Scientist: The target is cytidine deaminase, with this sequence: MDEQVKSKLLEAAAQALENAYSPYSGISVAAAVMDDRGRIFSGVNVENASLGLTICAERNAIARAVADGAKSIEAVLIISSIGAIPPCGACRQVIAEFAMPETPILLAFEGKIIEERTLGELLPDAFKLNRDKGRS

The starting binder is a nanobody, numbered sequentially along its chain: ELQLVESGGGLVQAGGSLTVSCAASGRTFRRIFEGWSRQAPGKERELVAGINSRGYIYYADTVKGRFTISRDNAKNTLYLQMNSLKPEDTAMYYCAALVFDSSGKFSYYWGQGTQVTVSG

Predicted structure:
């Protein structure tokens, strides 16, 4: 992946990070995603007192991208205040709805990219409903 | 040009308490996150406490309940109060700040560190 794209993803996520809503854990997370047209969308984690209702940064970024017409996600960057933390299982599944297994997942900490993985490495054999059957 | 200077480290007996501080000076920046990391010989650097611009506080599990982070905005100083210290807490303690600099660029600043040594 082009270094300019990595830098743009990092800057977008970093700019969003200060707006993370994390009063319960103190863990700030932001994500930036790139869509099929090269547009970049950011999101932050939004915690809830009922912790199961917490929405992760990656899902918020993807929802924003899809709401603006994105057809697929071509890259994901995640920055967190506590380390280079991979997405949780739920977020991996949401990414897999819009992204191919070779899609890069970048993990950032302390203002820099620490690790580059692929979606397929993080979620082998992702759950899918068979859309090819059409109306079946 | 943000400068971070730690102080307050030293030798303390197990079970004791110590406060380290981090004074910030230089050009004013918009701060995103500030924190304390520690590094013991032969170990990886570990974030032990942090506070973001909204005041949300993080503690590592290894220090939760014993350490308290706080910030004095008037003095532009970050504190770490360490209670019930253990030999395992022996490390160089670094403060750090994640900021947007005056040009709007994303930047990470570190202090030189202050040594905390806990004797058994």
């Amino acid at each position: 992946m082009d270094e300019q794209v990595k830098s743009k993803l990092l800057e977008a996520a970093a700019q969003a990070l200060e707006n993370a809503y994390s009063p319960y854990s103190g863990i700030s997370v932001a994500a930036a995603v790139m869509d099929d047209r090269g547009r970049i969308f950011s999101g932050v984690n939004v915690e809830n007192a009922s912790l199961g209702l917490t929405i992760c940064a990656e899902r918020n970024a993807i929802a924003r991208a899809v709401a603006d017409g994105a057809k697929s996600i071509e890259a994901v960057l995640i920055i967190s205040s506590i380390g280079a933390i991979p997405p949780c299982g739920a977020c991996r599944q949401v990414i897999a709805e819009f992204a191919m297994p070779e899609t890069p997942i970048l993990l950032a900490f302390e203002g820099k990219i620490i690790e580059e993985r692929t979606l397929g490495e993080l979620l082998p054999d992702a759950f899918k409903l068979n859309r090819d059957k059409g109306r079946s | 040009e943000l400068q971070l200077v730690e102080s307050g480290g030293g030798l303390v007996q197990a079970g004791g308490s110590l406060t380290v501080s981090c004074a910030a000076s230089g050009r004013t920046f918009r701060r995103i996150f500030e924190g304390w990391s520690r590094q013991a010989p032969g170990k990886e650097r570990e974030l032990v406490a942090g506070i973001n611009s909204r005041g949300y506080i993080y503690y590592a599990d290894t220090v939760k309940g014993r350490f308290t982070i706080s910030r004095d905005n008037a003095k532009n100083t970050l504190y770490l109060q360490m209670n019930s210290l253990k030999p395992e807490d022996t490390a160089m303690y670094y403060c750090a700040a994640l900021v947007f600099d005056s040009s709007g660029k994303f930047s990470y600043y570190w202090g030189q560190g202050t040594q905390v040594t806990v004797s058994g």

Colleague: All structures and binding effects here come from predicted models of the complex, not from measurements.

Scientist: The first trial makes two binder swaps, R30I/Y108K. R30 in CDR1 forms a salt bridge with target E18, and Y108 in CDR3 rests against target E110. What happens?

Colleague: The pair is strongly disfavored by the calculation, and the binder cannot be placed reliably. Losing either the charge pairing or the aromatic contact could be responsible. The starting design remains the baseline, our best so far.

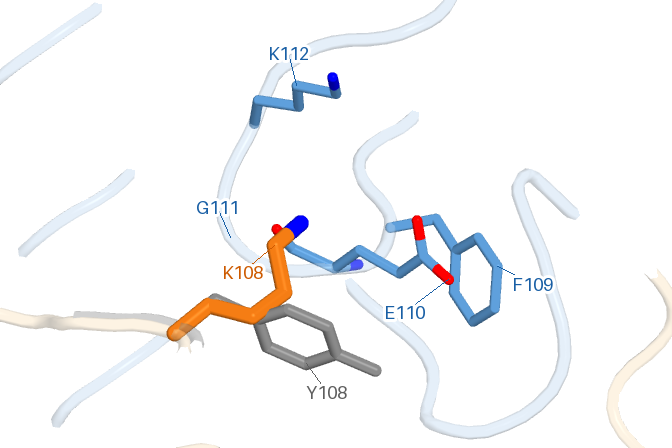
Y108K is overlaid on the earlier pose near target F109, E110, G111 and K112, with the old side chain gray, the new one orange and the target blue. Here and below, any dashes link polar atoms that lie close in one sampled model; the discussion ignores those that don't recur across predictions.

Scientist: What about R30E/F106V? Binder R30 pairs with target E18, while F106 in CDR3 lies against target A14, I79 and G111.

Colleague: The calculation disfavors this heavily and finds no dependable pose. Glutamate may repel target E18, and valine may cover too little nonpolar surface, but the effects cannot be separated.

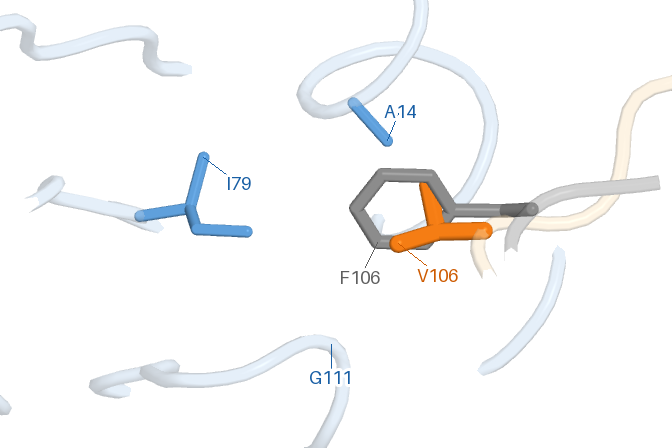
F106V is overlaid on the earlier pose beside target A14, I79 and G111.

Scientist: Binder I32 in CDR1 contacts target L17 and E18. How does I32T fare?

Colleague: It is disfavored by a wide margin, leaving the binding position uncertain. Threonine is branched like isoleucine but smaller and polar, which suggests this part of the target helix needs hydrophobic cover.

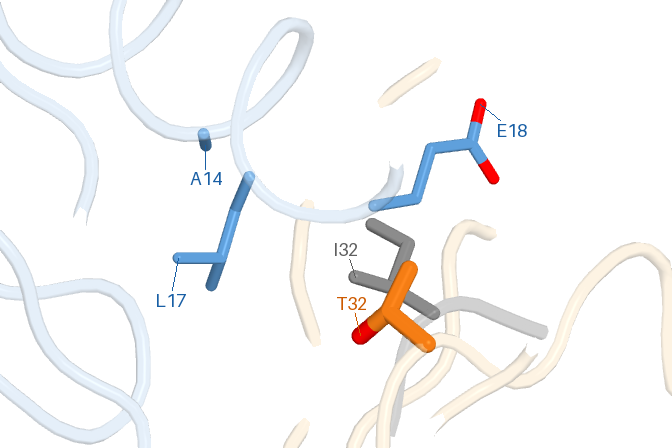
I32T is shown with target A14, L17 and E18.

Scientist: Its CDR1 neighbor F33 leans on target S81. What does F33K do?

Colleague: The calculation strongly disfavors it, with no trustworthy arrangement of the complex. A flexible, charged chain is probably a poor substitute for a flat ring here.

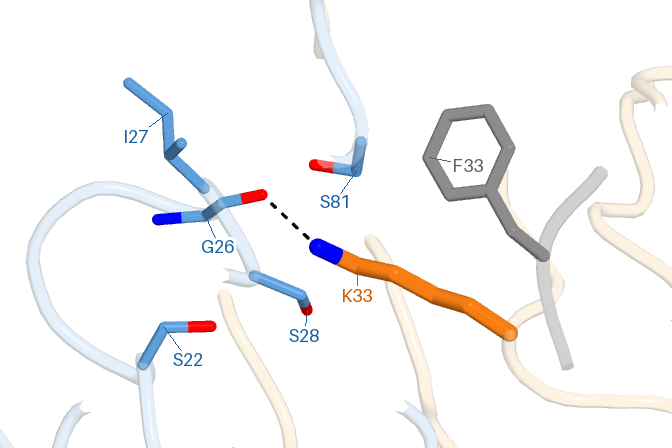
F33K appears with target S22, G26, I27, S28 and S81.

Scientist: In CDR2, Y56 sits against target Y21, S22 and P23, and I57 grazes target S25 and G26. How about Y56F/I57V?

Colleague: This is favored and becomes the baseline. F56 keeps the same partners, and V57 makes a backbone-to-backbone hydrogen bond with target G26. Binder S53 and R54 gain hydrogen bonds to the backbone of target E18 and N19, respectively, while binder F106 loses target I79. The slightly smaller side chains may let CDR2 settle better, though neither swap can take the credit alone.

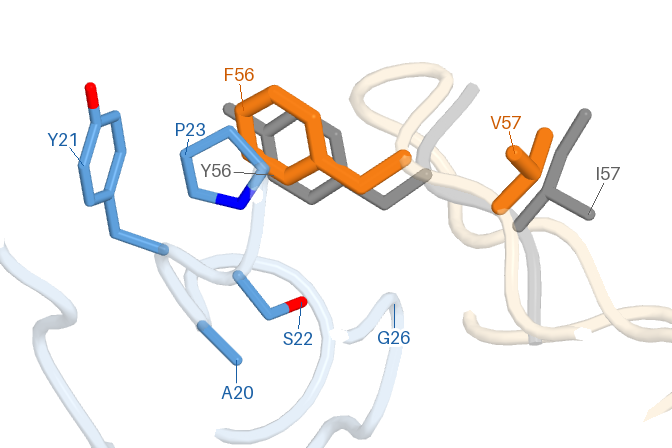
Y56F/I57V is shown beside target A20, Y21, S22, P23 and G26.

Scientist: N52, also in CDR2, hydrogen-bonds to target S28. What comes of N52T?

Colleague: It is sharply disfavored, and no reliable pose emerges. Threonine can hydrogen-bond too, but it may lack the reach and geometry of the asparagine amide.

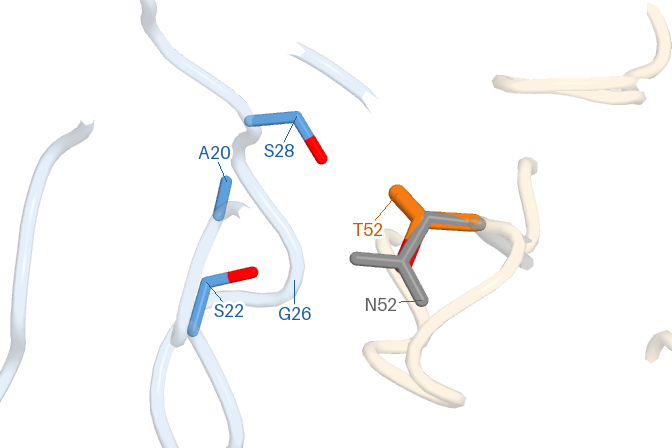
N52T is overlaid on the earlier pose near target A20, S22, G26 and S28.

Scientist: And F33Y, at the binder ring that touches target S81?

Colleague: The calculation favors it, so Y33 joins the baseline. It still rests on target S81. Tyrosine keeps the ring and adds a hydroxyl that may suit the polar surroundings, although no new contact explains the gain.

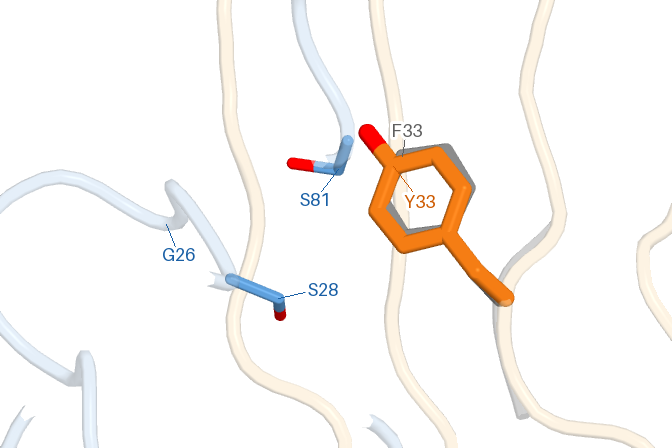
F33Y is drawn with target G26, S28 and S81.

Scientist: Next is Y33K/Y108V. These binder tyrosines meet target S81 and E110, respectively. What is the result?

Colleague: The pair is strongly disfavored, with no pose dependable enough to read contacts from. Lysine at 33 has already fared badly alone, so it could account for the loss, leaving the effect of V108 unclear.

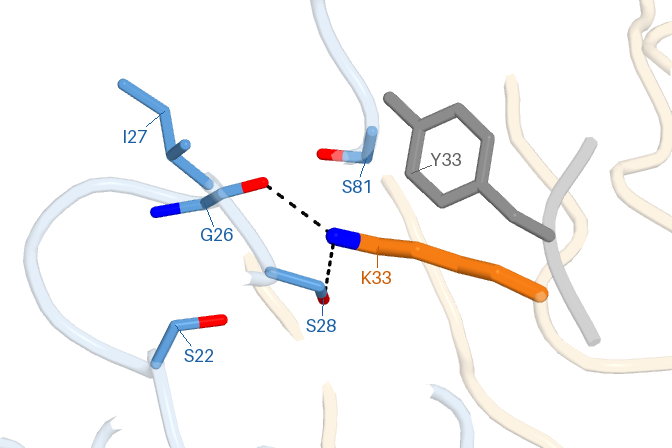
Y33K is shown among target S22, G26, I27, S28 and S81.

Scientist: What about F29L/L98F/S107A? L98 in CDR3 just brushes target L17, I79 and G111. F29 in CDR1 and S107 in CDR3 have no consistent contact with the target.

Colleague: The combination is favored by the calculation, and all three swaps carry forward. F98 fits against target A14, L17, I79 and G111, while L29 and A107 still lack steady partners. Binder F106 trades target L10 for Q15, binder F100 leaves that Q15, and binder S53 loses its bond to the target E18 backbone. The larger ring plausibly fills a mostly nonpolar space that leucine hardly reaches, but the other swaps may contribute.

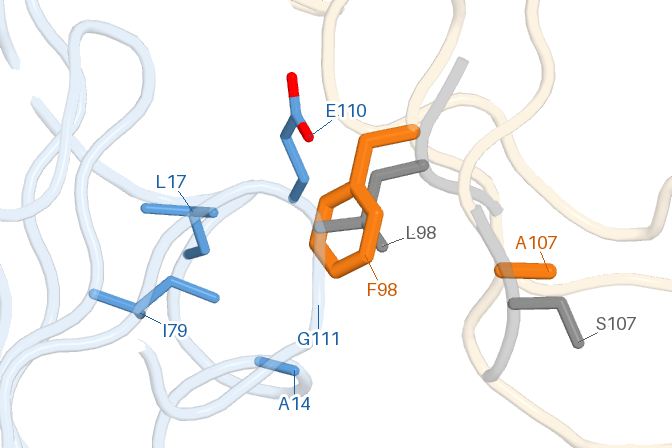
L98F/S107A appears with target A14, L17, I79, E110 and G111.

Scientist: Binder Y108 lies against target E110. How does Y108G do?

Colleague: The calculation disfavors it by a large margin. G108 makes no lasting contact. Binder F98 gives up target A14, L17 and I79 for E110, and binder F100 picks up target A14 and Q15. Removing the ring and loosening the backbone seems to rearrange CDR3, so Y108 may help position the loop.

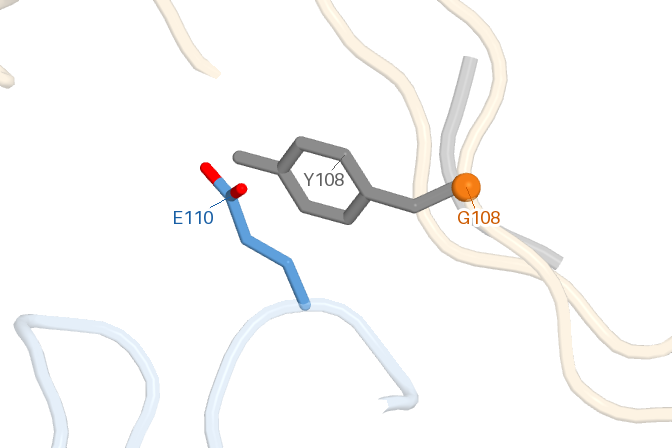
Y108G is shown beside target E110.

Scientist: Now take Y33R/Y58I/F100W. In the baseline, Y33 touches target L17 and S81, Y58 in CDR2 covers target G26, I27 and I82, and F100 in CDR3 has no steady partner.

Colleague: That set is heavily disfavored, and the binder's placement is unresolved. Arginine may share lysine's difficulty at 33, but losing the ring at 58 or enlarging the one at 100 could also matter.

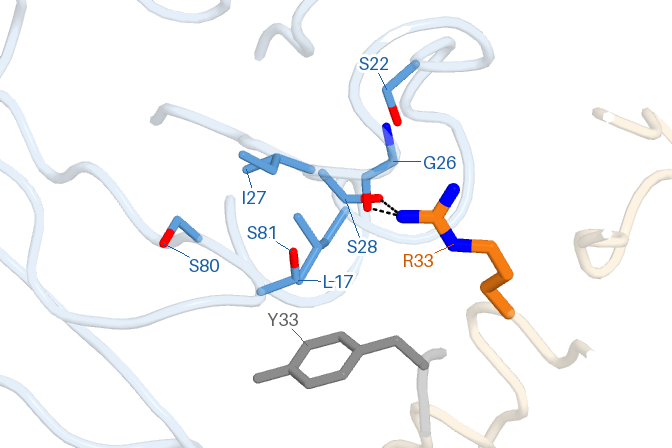
Y33R is drawn with target L17, S22, G26, I27, S28, S80 and S81.

Scientist: R54 in CDR2 hydrogen-bonds to the backbone of target N19 and A20. What does R54K bring?

Colleague: The calculation has no clear preference, so R54 stays. K54 rests on target N19 without those bonds. Binder F100 regains target Q15, while binder F106 leaves it for target L10 and G111. Either the bonds contribute little or the shifted contacts compensate.

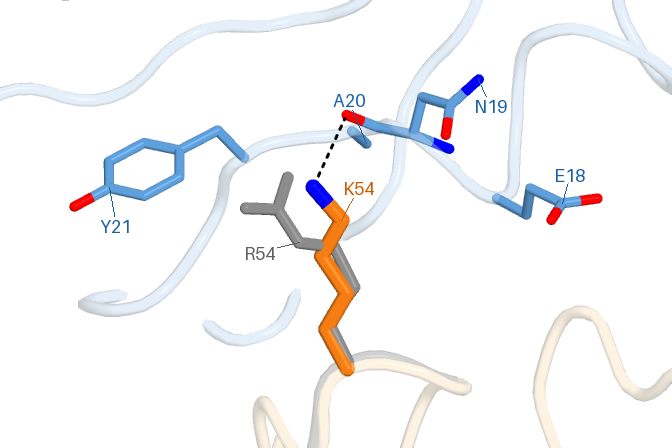
R54K appears beside target E18, N19, A20 and Y21.

Scientist: R31 in CDR1 makes no consistent contact with the target. What about R31V?

Colleague: It is favored and enters the baseline. V31 has no steady partner either, so the contacts do not explain the result. An effect on loop shape or charge is possible.

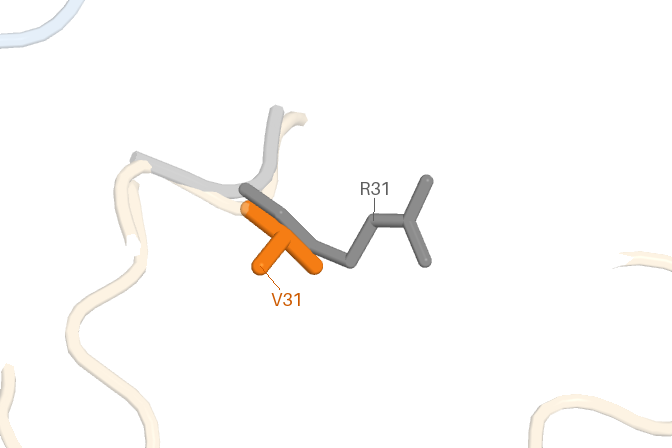
R31V is shown with no target residue near enough to draw.

Scientist: How does Y33N/F56Y/V57I compare? Binder Y33 contacts target L17 and S81, F56 lies on target Y21, S22 and P23, and V57 now only skims target S25 and G26.

Colleague: It is disfavored by the calculation. N33 scarcely reaches the tyrosine's partners, while Y56 and I57 keep the same neighbors. Binder R54 exchanges its bonds to the target N19 and A20 backbone for bonds to the E18 backbone and to N19, which it also leans on. Losing the ring at 33 is a plausible cause, but this trial also undoes the favored CDR2 pair.

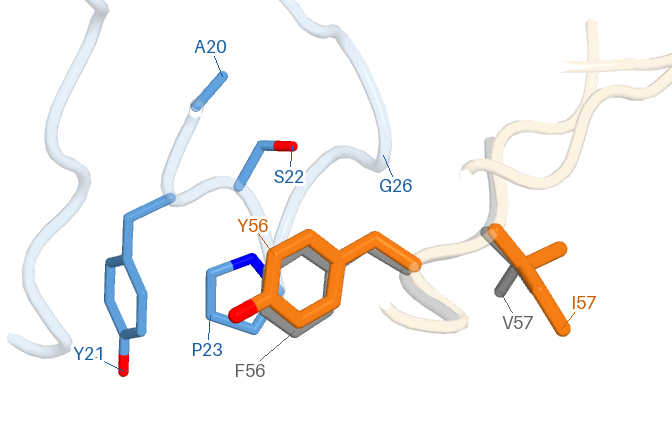
F56Y/V57I is drawn with target A20, Y21, S22, P23 and G26.

Scientist: What happens with R30K, where the binder's arginine forms the salt bridge to target E18?

Colleague: It is neither favored nor disfavored, and the baseline keeps R30. K30 preserves both the packing and the salt bridge, suggesting that either long, positive side chain serves. That fits the losses with isoleucine and glutamate, though each came with another swap.

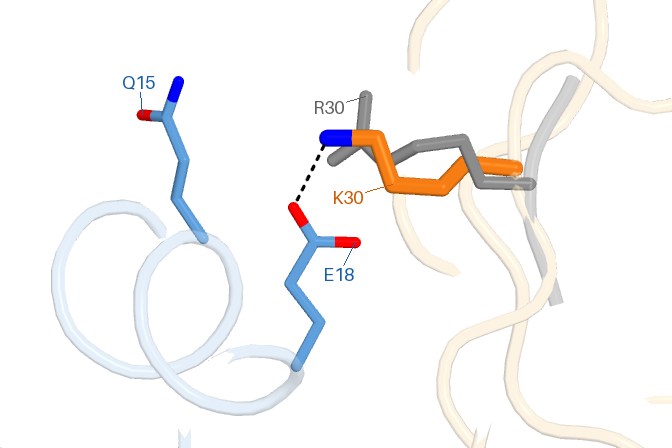
R30K is shown with target Q15 and E18.

Scientist: And Y33H/F56Y? Binder Y33 meets target L17 and S81, and F56 meets target Y21, S22 and P23.

Colleague: This comes out about level, leaving the baseline unchanged. H33 keeps target S81 but not L17, and Y56 retains the same partners. Histidine may preserve enough of a flat ring at 33, and the hydroxyl at 56 appears tolerable in this pairing.

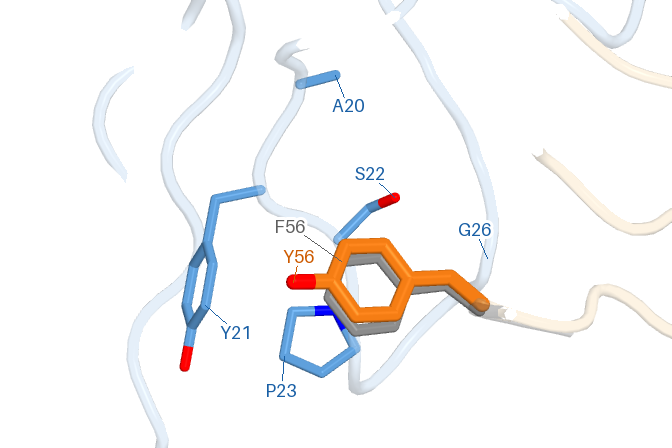
F56Y appears beside target A20, Y21, S22, P23 and G26.

Scientist: Which design is best overall?

Colleague: The one carrying F29L/R31V/F33Y/Y56F/I57V/L98F/S107A, which is strongly favored over the start and has a confidently predicted interface. Its sequence is: ELQLVESGGGLVQAGGSLTVSCAASGRTLRVIYEGWSRQAPGKERELVAGINSRGFVYYADTVKGRFTISRDNAKNTLYLQMNSLKPEDTAMYYCAAFVFDSSGKFAYYWGQGTQVTVSG

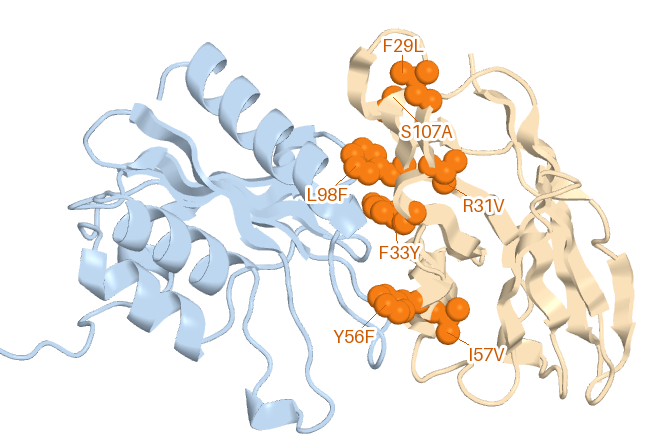
The whole final complex shows the target in pale blue, the binder in pale orange and the side chains that differ from the start as orange spheres.

Scientist: So what does this target want from a binder?

Colleague: In CDR1, the predictions favor arginine or lysine at 30 to pair with target E18, hydrophobic isoleucine at 32 against target L17 and E18, and a ring at 33 by target L17 and S81. Tyrosine is preferred to phenylalanine there, and histidine appears tolerated. Valine is favored over arginine at 31, despite lacking steady contact.

In CDR2, they favor asparagine at 52 to bond with target S28, and F56 paired with V57 along the target loop from Y21 to G26. Position 54 accepts arginine or lysine. The best design also keeps Y58 over target G26, I27 and I82, and framework L47 against target I82, though neither is tested alone.

In CDR3, the favored arrangement is aromatic: F98 against target A14, L17, I79 and G111, F106 against target A14 and Q15, and Y108 against target E110.

The predictions argue most directly against threonine at binder position 32 or 52, lysine at 33 and glycine at 108. Removing the positive charge at 30, or the ring at 58 or 106, also looks risky, but that evidence comes only from combined swaps.